# A nanobody against a putative gamma-glutamylcyclotransferase

The target is a bacterial protein annotated as a putative gamma-glutamylcyclotransferase. The site is a largely hydrophobic surface of beta strands, bordered by a helix and loops. The binder is a 113-residue nanobody.

Target sequence: MSTSAAFSVSFFEEDGIWAVHPEGASLSLSEVLHGDAVFVSGKLMDPTFAYKVTGRYVPFAAAIAKGFARGERGSGKKKMPILERKRGGIVLGVLLLDVSENDLQKLDAFEQVPELRERVSIRVTVGARERPAYTFLLKR

Starting nanobody: QVQLQESGGGLVQAGGSLRLSCAASGNVSSPIIMGWYRQAPGKEREFVAAIYFFGETIYADSVKGRFTISRDNAKNTVYLQMNSLKPEDTAVYYCASTDNDYWGQGTQVTVSS

Modelled complex:
Amino acid sequence: MSTSAAFSVSFFEEDGIWAVHPEGASLSLSEVLHGDAVFVSGKLMDPTFAYKVTGRYVPFAAAIAKGFARGERGSGKKKMPILERKRGGIVLGVLLLDVSENDLQKLDAFEQVPELRERVSIRVTVGARERPAYTFLLKR
Amino acid sequence: QVQLQESGGGLVQAGGSLRLSCAASGNVSSPIIMGWYRQAPGKEREFVAAIYFFGETIYADSVKGRFTISRDNAKNTVYLQMNSLKPEDTAVYYCASTDNDYWGQGTQVTVSS
């Protein structure tokens, strides 16, 4: 008996996209390009941590946010990573795919929306494509 | 706590090759993203290449086709093979891991014409 990996990959050759997803699940190209998606660049990039937050293994792909940089707020043990707009910047991260409304509610709670952060739409690069995606920024 | 140690930099003539290494130690968890950045004198640090834990790689346009990033997960080490080096590749090369919260001290690469 062979053991299957926890994740499989769907490859969308023309778009250059490798979507990583739970074995036995699949994503259509429409879900990858047009479904609700969340760009993350911190702890949520770890599939195990994302599972702890959402209760499921959310599919994902490598992604870039242009026009942003990583920053920090606070000091000492209270430092937290933040995502800041910066002309010419680039942040490497992960695009969480096929995000449900229930997933969004749990992600909002983890990111302390609306008290600390707001969920906003940004443009991200995934493979050869650009698409809108949610992310979380500190409130002004 | 993760510590990163770069090695492999040096002086090389244009058209030559170098291989950089970045060994990660300390934290038992494998970093999600490992990458290389570089900073030339008087310029801002710029992205060079990255590799994700699931194997996907990303390259800056200026190095595509000349540089190759790879990862040995058993050794927690990331490599940057730099071929067809040009004087404009001269810089201090920094290794960085997950969230860019951990940076090495850098290794100098000098490409002479």
């Amino acid at each position: 008996m062979s053991t299957s990996a926890a994740f499989s990959v769907s490859f969308f050759e023309e778009d250059g996209i490798w979507a990583v997803h739970p074995e036995g699940a699949s994503l259509s190209l429409s879900e990858v390009l047009h479904g609700d998606a969340v760009f993350v660049s911190g702890k949520l990039m770890d599939p195990t941590f994302a599972y702890k937050v959402t209760g499921r293994y959310v599919p994902f792909a490598a992604a870039i946010a242009k026009g942003f940089a990583r920053g920090e707020r606070g000091s000492g043990k209270k430092k937290m990573p933040i995502l800041e707009r910066k002309r010419g910047g680039i942040v490497l991260g992960v695009l969480l795919l096929d995000v449900s409304e229930n997933d969004l509610q749990k992600l909002d709670a983890f990111e302390q929306v609306p008290e600390l952060r707001e969920r906003v739409s940004i443009r991200v690069t995934v493979g050869a494509r650009e698409r809108p995606a949610y992310t979380f920024l500190l409130k002004r | 706590q993760v510590q990163l140690q770069e090695s492999g930099g040096g002086l090389v003539q244009a058209g030559g090759s170098l291989r950089l290494s970045c060994a990660a130690s300390g934290n038992v968890s494998s970093p999600i993203i490992m990458g290389w950045y570089r900073q030339a004198p008087g310029k801002e640090r710029e992205f060079v290449a990255a590799i994700y834990f699931f194997g996907e790689t990303i390259y800056a346009d200026s190095v595509k086709g000349r540089f190759t990033i790879s990862r040995d997960n058993a050794k927690n080490t990331v490599y940057l093979q730099m071929n067809s080096l040009k004087p404009e590749d001269t810089a201090v090369y920094y290794c960085a891991s997950t969230d860019n919260d951990y940076w090495g001290q850098g290794t100098q690469v000098t490409v002479s014409s």

Nothing here is measured: all structures and binding effects are computational predictions. Residues are numbered sequentially along each chain, not by an antibody scheme. Each round makes replacements in the template, the best design so far, and is compared with it.

## CDR3 and the tip of CDR2

Q: In round 1, does Asp99→Ser improve predicted binding, or is it a liability?

A: Neither; it is about neutral, and the template stays. The binder's Asp99, in CDR3, forms a salt bridge with target Arg70. Serine makes a backbone hydrogen bond to that arginine instead, and binder Asn100 stops touching it. The charge pair appears dispensable, perhaps because the new bond compensates.

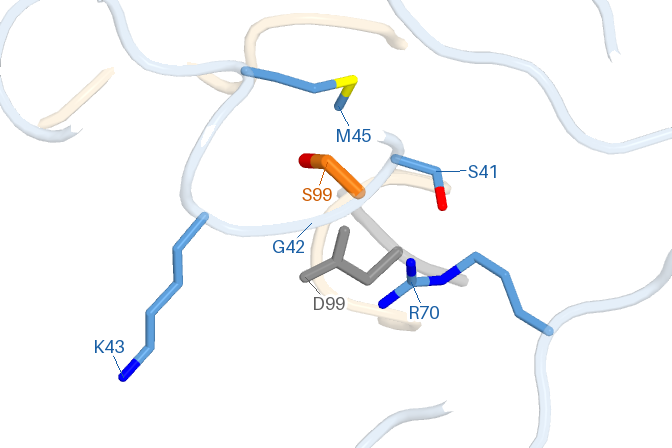
Asp99→Ser near target Met45 and Arg70, with the old side chain gray, the new one orange and target residues blue. Dashes in these pictures mark polar contacts in a single prediction; the text follows the consensus of the predictions, so the two can differ.

Q: In round 2, what are Phe53→Asn and Thr98→Ile together likely to do to binding?

A: Likely enhance it, and both enter the template. In CDR2, Phe53 rests on target Pro47 and Phe60, whereas asparagine has no lasting contact. In CDR3, Thr98 only grazes target Met45, while the more hydrophobic isoleucine packs against Leu92.

Elsewhere, binder Glu56 gains a hydrogen bond to Trp18, Ile58 reaches Leu92, and Asp99 meets Met45. Binder Asn100 leaves Arg70, and Asp101 is no longer near the like-charged Glu72. Better burial of Leu92 may help, but neither replacement can be credited alone.

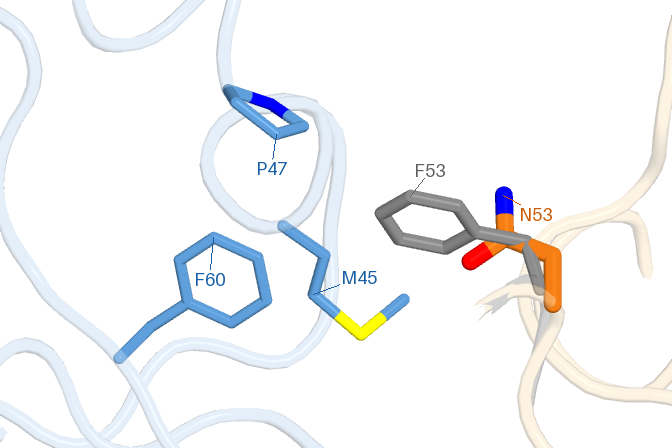
Phe53→Asn with target Met45, Pro47 and Phe60.

## The surface around target Leu92

Q: In round 3, is Ala50→Met with Glu56→Ser a gain-of-affinity combination?

A: No, predicted affinity falls sharply, and the pair is dropped. In the template's CDR2, Ala50 lightly brushes target Leu92, while Glu56 hydrogen-bonds to Trp18 and lies against it and Ala62. The variant has no reliably modelled placement, so its contacts are unknown. Methionine might crowd the interface, but the two effects cannot be separated.

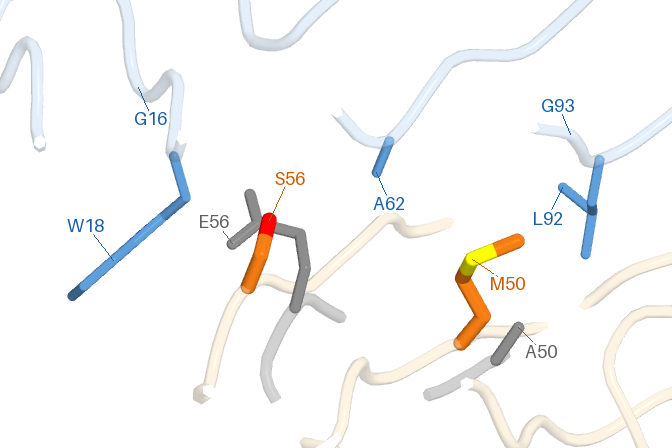
Ala50→Met and Glu56→Ser with target Trp18, Ala62 and Leu92.

Q: In round 4, is the Ile58→Leu variant predicted to bind less well than the template?

A: Yes, less well, so isoleucine stays. This CDR2 residue spans target Ile64 and Leu92, but leucine keeps only Ile64. Binder Glu56 also loses its hydrogen bond to Trp18. The two side chains are isomers, which suggests that the position of the branch matters for reaching Leu92.

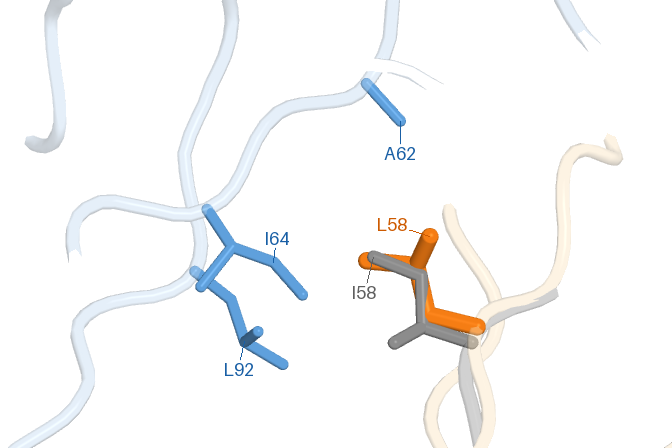
Ile58→Leu with target Ala62, Ile64 and Leu92.

Q: In round 5, how would Ile33→Asn change the binder's engagement with the target?

A: It strengthens predicted engagement and joins the template. Ile33, in CDR1, sits against target Met45 and Leu92; asparagine has no persistent partner. However, binder Ile98 gains Met45 and a backbone hydrogen bond to Arg70, and framework Glu44 forms a salt bridge with target Lys86. Binder Ile32 releases Met45 and Asp46, and Glu56 loses its hydrogen bond to Trp18.

The benefit seems indirect: removing the isoleucine may let the nanobody settle differently, with CDR3 taking over Met45.

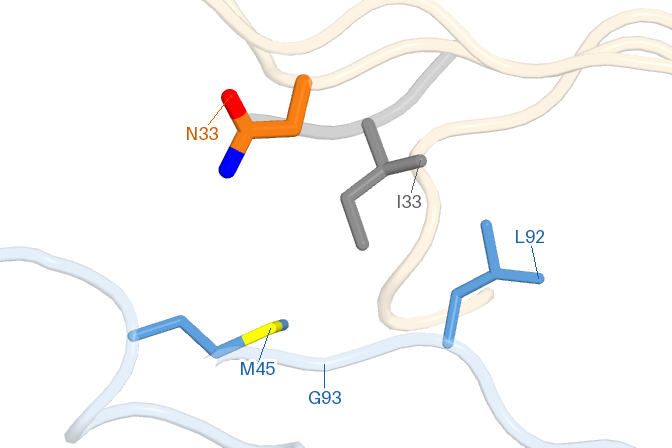
Ile33→Asn with target Met45, Leu92 and Gly93.

## CDR2 beside target Trp18 and Phe60

Q: In round 6, does Phe54→Ile with Gly55→Phe improve predicted binding, or is it a liability?

A: It is a major liability and is discarded. The binder's Phe54 covers target Val20, Phe60 and Ala62, while isoleucine here holds no stable contact. Gly55 scarcely meets Trp18, and its replacement reaches Val9. That new contact apparently cannot make up for the vacated patch, though either replacement could contribute to the loss.

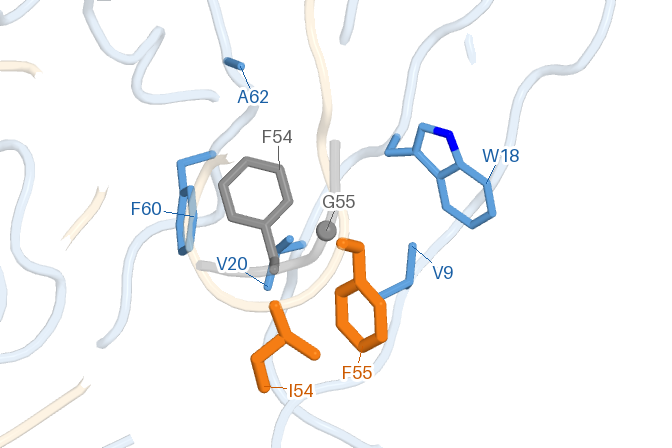
Phe54→Ile and Gly55→Phe with target Val9, Trp18, Val20, Phe60 and Ala62.

Q: In round 7, what is Phe54→Ile alone likely to do to binding?

A: Likely diminish it, so Phe54 remains. Isoleucine keeps target Val20 but misses Phe60 and Ala62. A broad, flat ring seems to cover this hydrophobic patch better than a short, branched chain. The drop is smaller than in round 6, suggesting that Gly55→Phe adds harm in that pair.

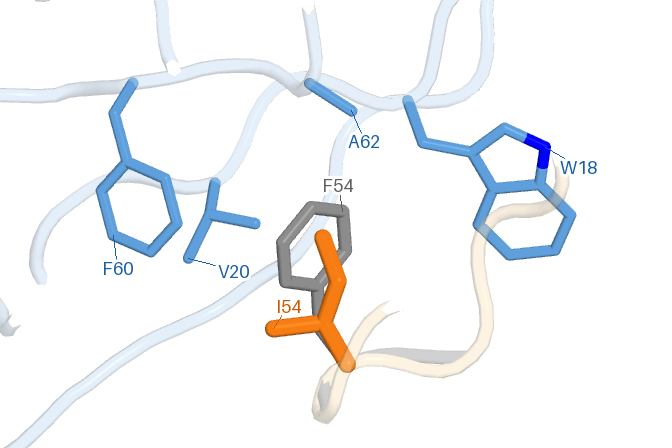
Phe54→Ile with target Trp18, Val20, Phe60 and Ala62.

Q: In round 8, is Glu56→Trp a gain-of-affinity replacement?

A: No, it greatly reduces predicted affinity and is not kept. Glutamate now touches only target Trp18, while tryptophan spreads over Trp18, Val20, Phe60, Ala61 and Ala62. The added contacts do not explain the loss. One possibility is that the bulky ring competes for the surface binder Phe54 uses.

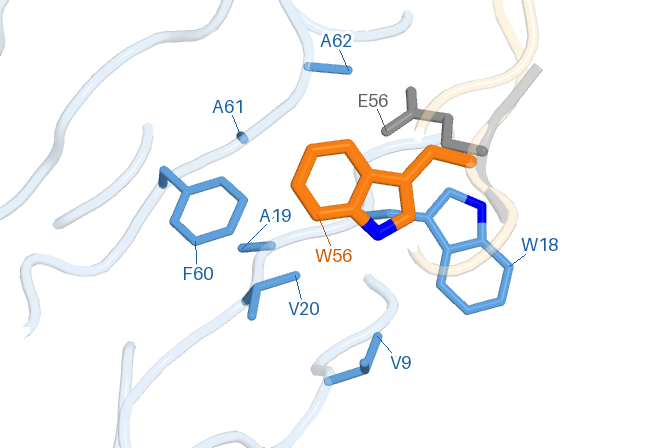
Glu56→Trp with target Trp18, Val20, Phe60, Ala61 and Ala62.

Q: In round 9, is the Glu56→Arg variant expected to bind less well than the template?

A: No, about as well, and the template is unchanged. Arginine keeps glutamate's contact with target Trp18, adds Ala62, and hydrogen-bonds to the backbone of Gly16. Reversing the charge matters little, so this position appears not to need an acid. A long, flexible chain is tolerated.

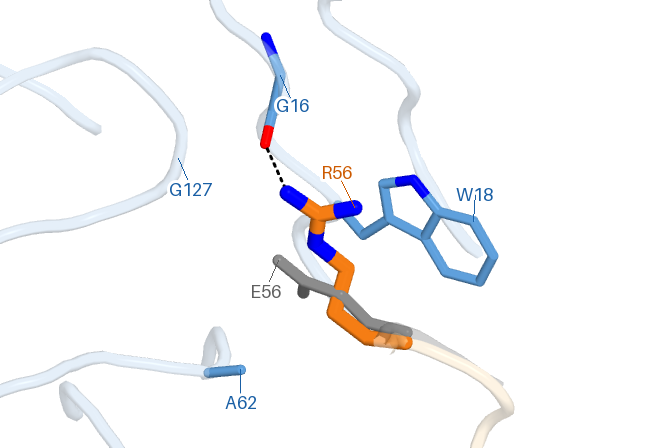
Glu56→Arg with target Gly16, Trp18 and Ala62.

## CDR3 near target Met45, and the CDR2 loop

Q: In round 10, how would Ile98→Tyr change the binder's engagement with the target?

A: It greatly weakens predicted engagement, so Ile98 stays. Isoleucine lies against target Met45 and Leu92, with a backbone hydrogen bond to Arg70. Tyrosine touches Arg70 and Leu92 but loses Met45 and that bond. Binder Tyr52 also stops packing against Gly93 and Val94, and Asn100 loses a contact with Arg70. The ring is probably too large, disturbing CDR2 as well as CDR3.

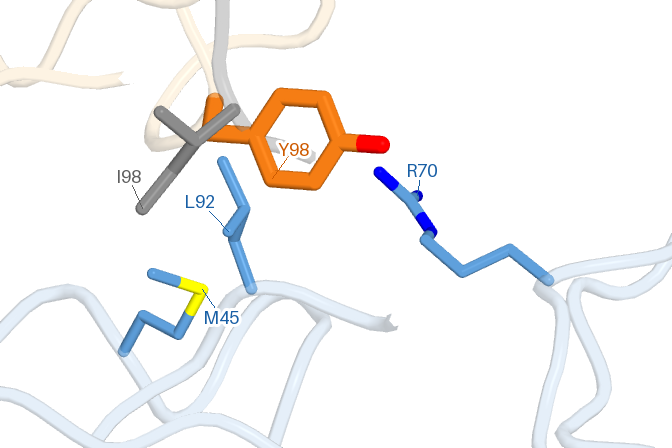
Ile98→Tyr with target Met45, Arg70 and Leu92.

Q: In round 11, does Phe54→Leu with Ile98→Trp improve predicted binding, or is it a liability?

A: It is a severe liability, and neither replacement is retained. The pair alters both the ring over target Val20, Phe60 and Ala62 and the isoleucine against Met45 and Leu92. No dependable arrangement of the complex emerges. Rounds 7 and 10 make both replacements suspect, without showing which matters more.

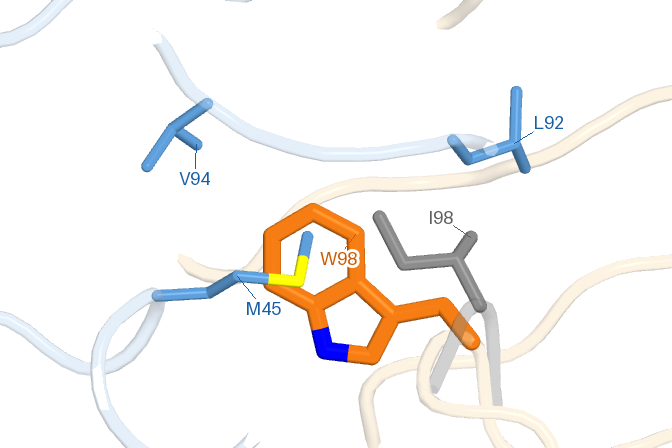
Ile98→Trp with target Met45, Leu92 and Val94.

Q: In round 12, what is Glu56→Ala likely to do to binding?

A: Likely enhance it, and alanine enters the template. Both side chains touch target Trp18, so the contacts alone do not explain the gain. A methyl group may meet the ring without the cost of restraining a long chain or stripping water from a charge.

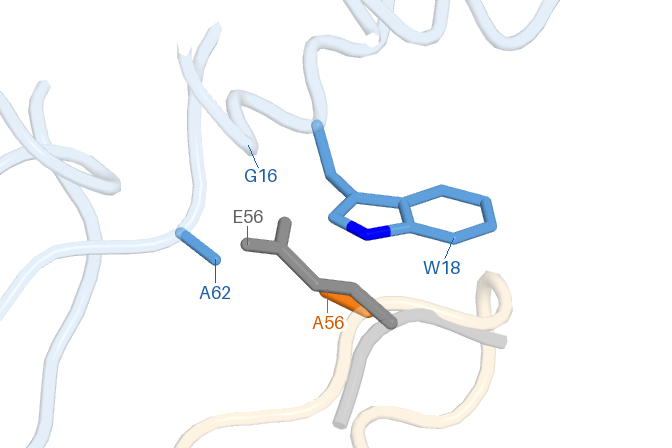
Glu56→Ala with target Gly16, Trp18 and Ala62.

Q: In round 13, is Phe54→Tyr with Asp99→Phe a gain-of-affinity combination?

A: No, predicted affinity drops, and the pair is set aside. Binder Phe54 now touches target Trp18, Val20, Phe60 and Ala62; tyrosine retains only Val20 and Phe60. Asp99 merely skims Ser41, Met45 and Arg70, whereas phenylalanine rests on Gly42 and Met45. Tyrosine's hydroxyl may suit the hydrophobic patch poorly, but its effect is not isolated.

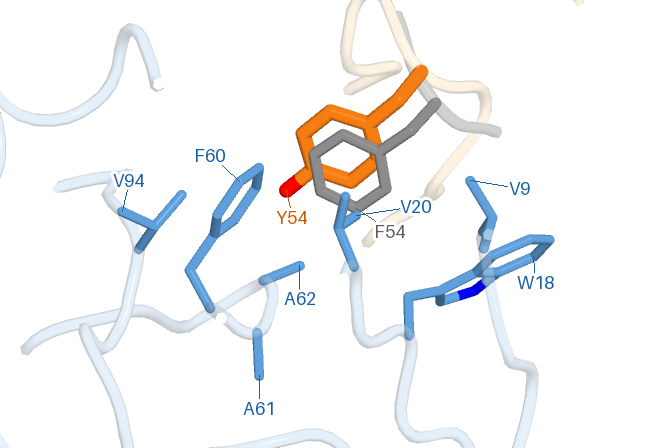
Phe54→Tyr with target Trp18, Val20, Phe60 and Ala62.

Q: In round 14, is the variant with Ala56→Val and Asn100→Asp predicted to bind less well than the template?

A: Yes, far less well, and the template stands. Valine touches target Trp18, as alanine does. Asn100 lies against target Arg70, yet aspartate hardly reaches it despite the complementary charge. Binder Ala50 loses Leu92, Tyr52 loses its hydrogen bond to the Ala63 backbone, and Phe54 trades Ala62 for Phe7. CDR2 appears to shift, and either replacement could be responsible.

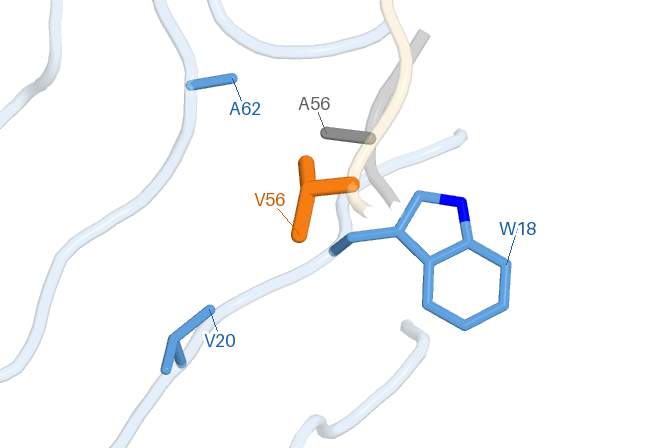
Ala56→Val with target Trp18, Val20 and Ala62.

## CDR1 and the base of CDR2

Q: In round 15, how would Val28→Thr with Ile58→Val change the binder's engagement with the target?

A: It leaves predicted engagement about the same, so the template is retained. Neither residue at CDR1 position 28 makes a sustained contact. At position 58, valine keeps target Leu92 and gives up Ile64, the reverse of leucine in round 4. This hints that Leu92 is the more important partner, although valine is not tested alone.

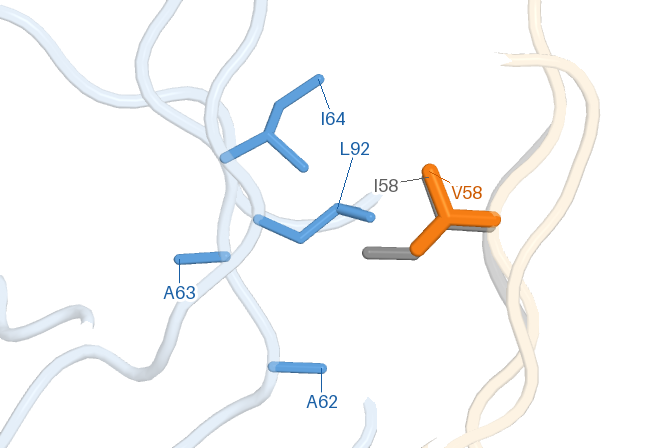
Ile58→Val with target Ala62, Ile64 and Leu92.

## What this target wants

The best design is the template from round 12, carrying Ile33→Asn, Phe53→Asn, Glu56→Ala and Thr98→Ile. It is predicted to bind far better than the starting nanobody, with a confidently modelled interface.

Final nanobody: QVQLQESGGGLVQAGGSLRLSCAASGNVSSPINMGWYRQAPGKEREFVAAIYNFGATIYADSVKGRFTISRDNAKNTVYLQMNSLKPEDTAVYYCASIDNDYWGQGTQVTVSS

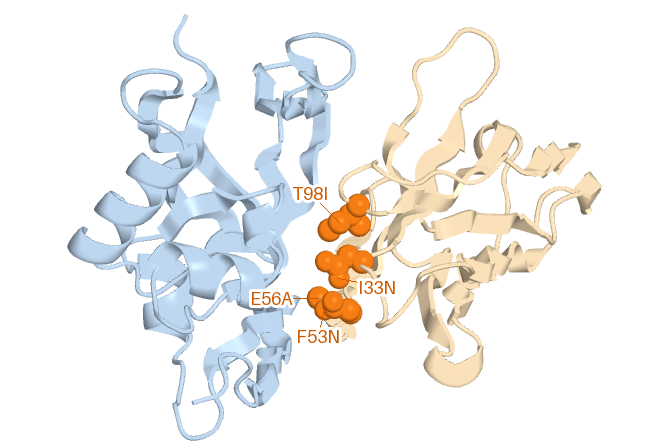
The whole final complex, with the target pale blue, the binder pale orange and side chains that differ from the start as orange spheres.

The predictions favor closely fitted hydrophobic side chains around target Leu92, supplied by binder Phe47, Ala50, Ile58 and Ile98. Position 58 seems to suit a beta-branched residue. Position 98 favors isoleucine, which also reaches Met45 and makes a backbone hydrogen bond to Arg70.

In CDR2, they favor phenylalanine at 54 over target Trp18, Val20, Phe60 and Ala62, and alanine at 56 beside Trp18. Binder Tyr52, never replaced, packs against Ala62, Gly93 and Val94 and hydrogen-bonds to the backbones of Ala63 and Gly93. Binder Glu44 pairs with Lys86, and Asn100 touches Arg70. Positions 33 and 53 can hold asparagine with no steady contact.

The predictions disfavor tryptophan at 56, tyrosine at 98, isoleucine at 54 and leucine at 58. Extra bulk at 50 or 55 is suspect, though tested only in pairs. Above all, they favor preserving the fit of CDR2 and Ile98 over simply adding contacts.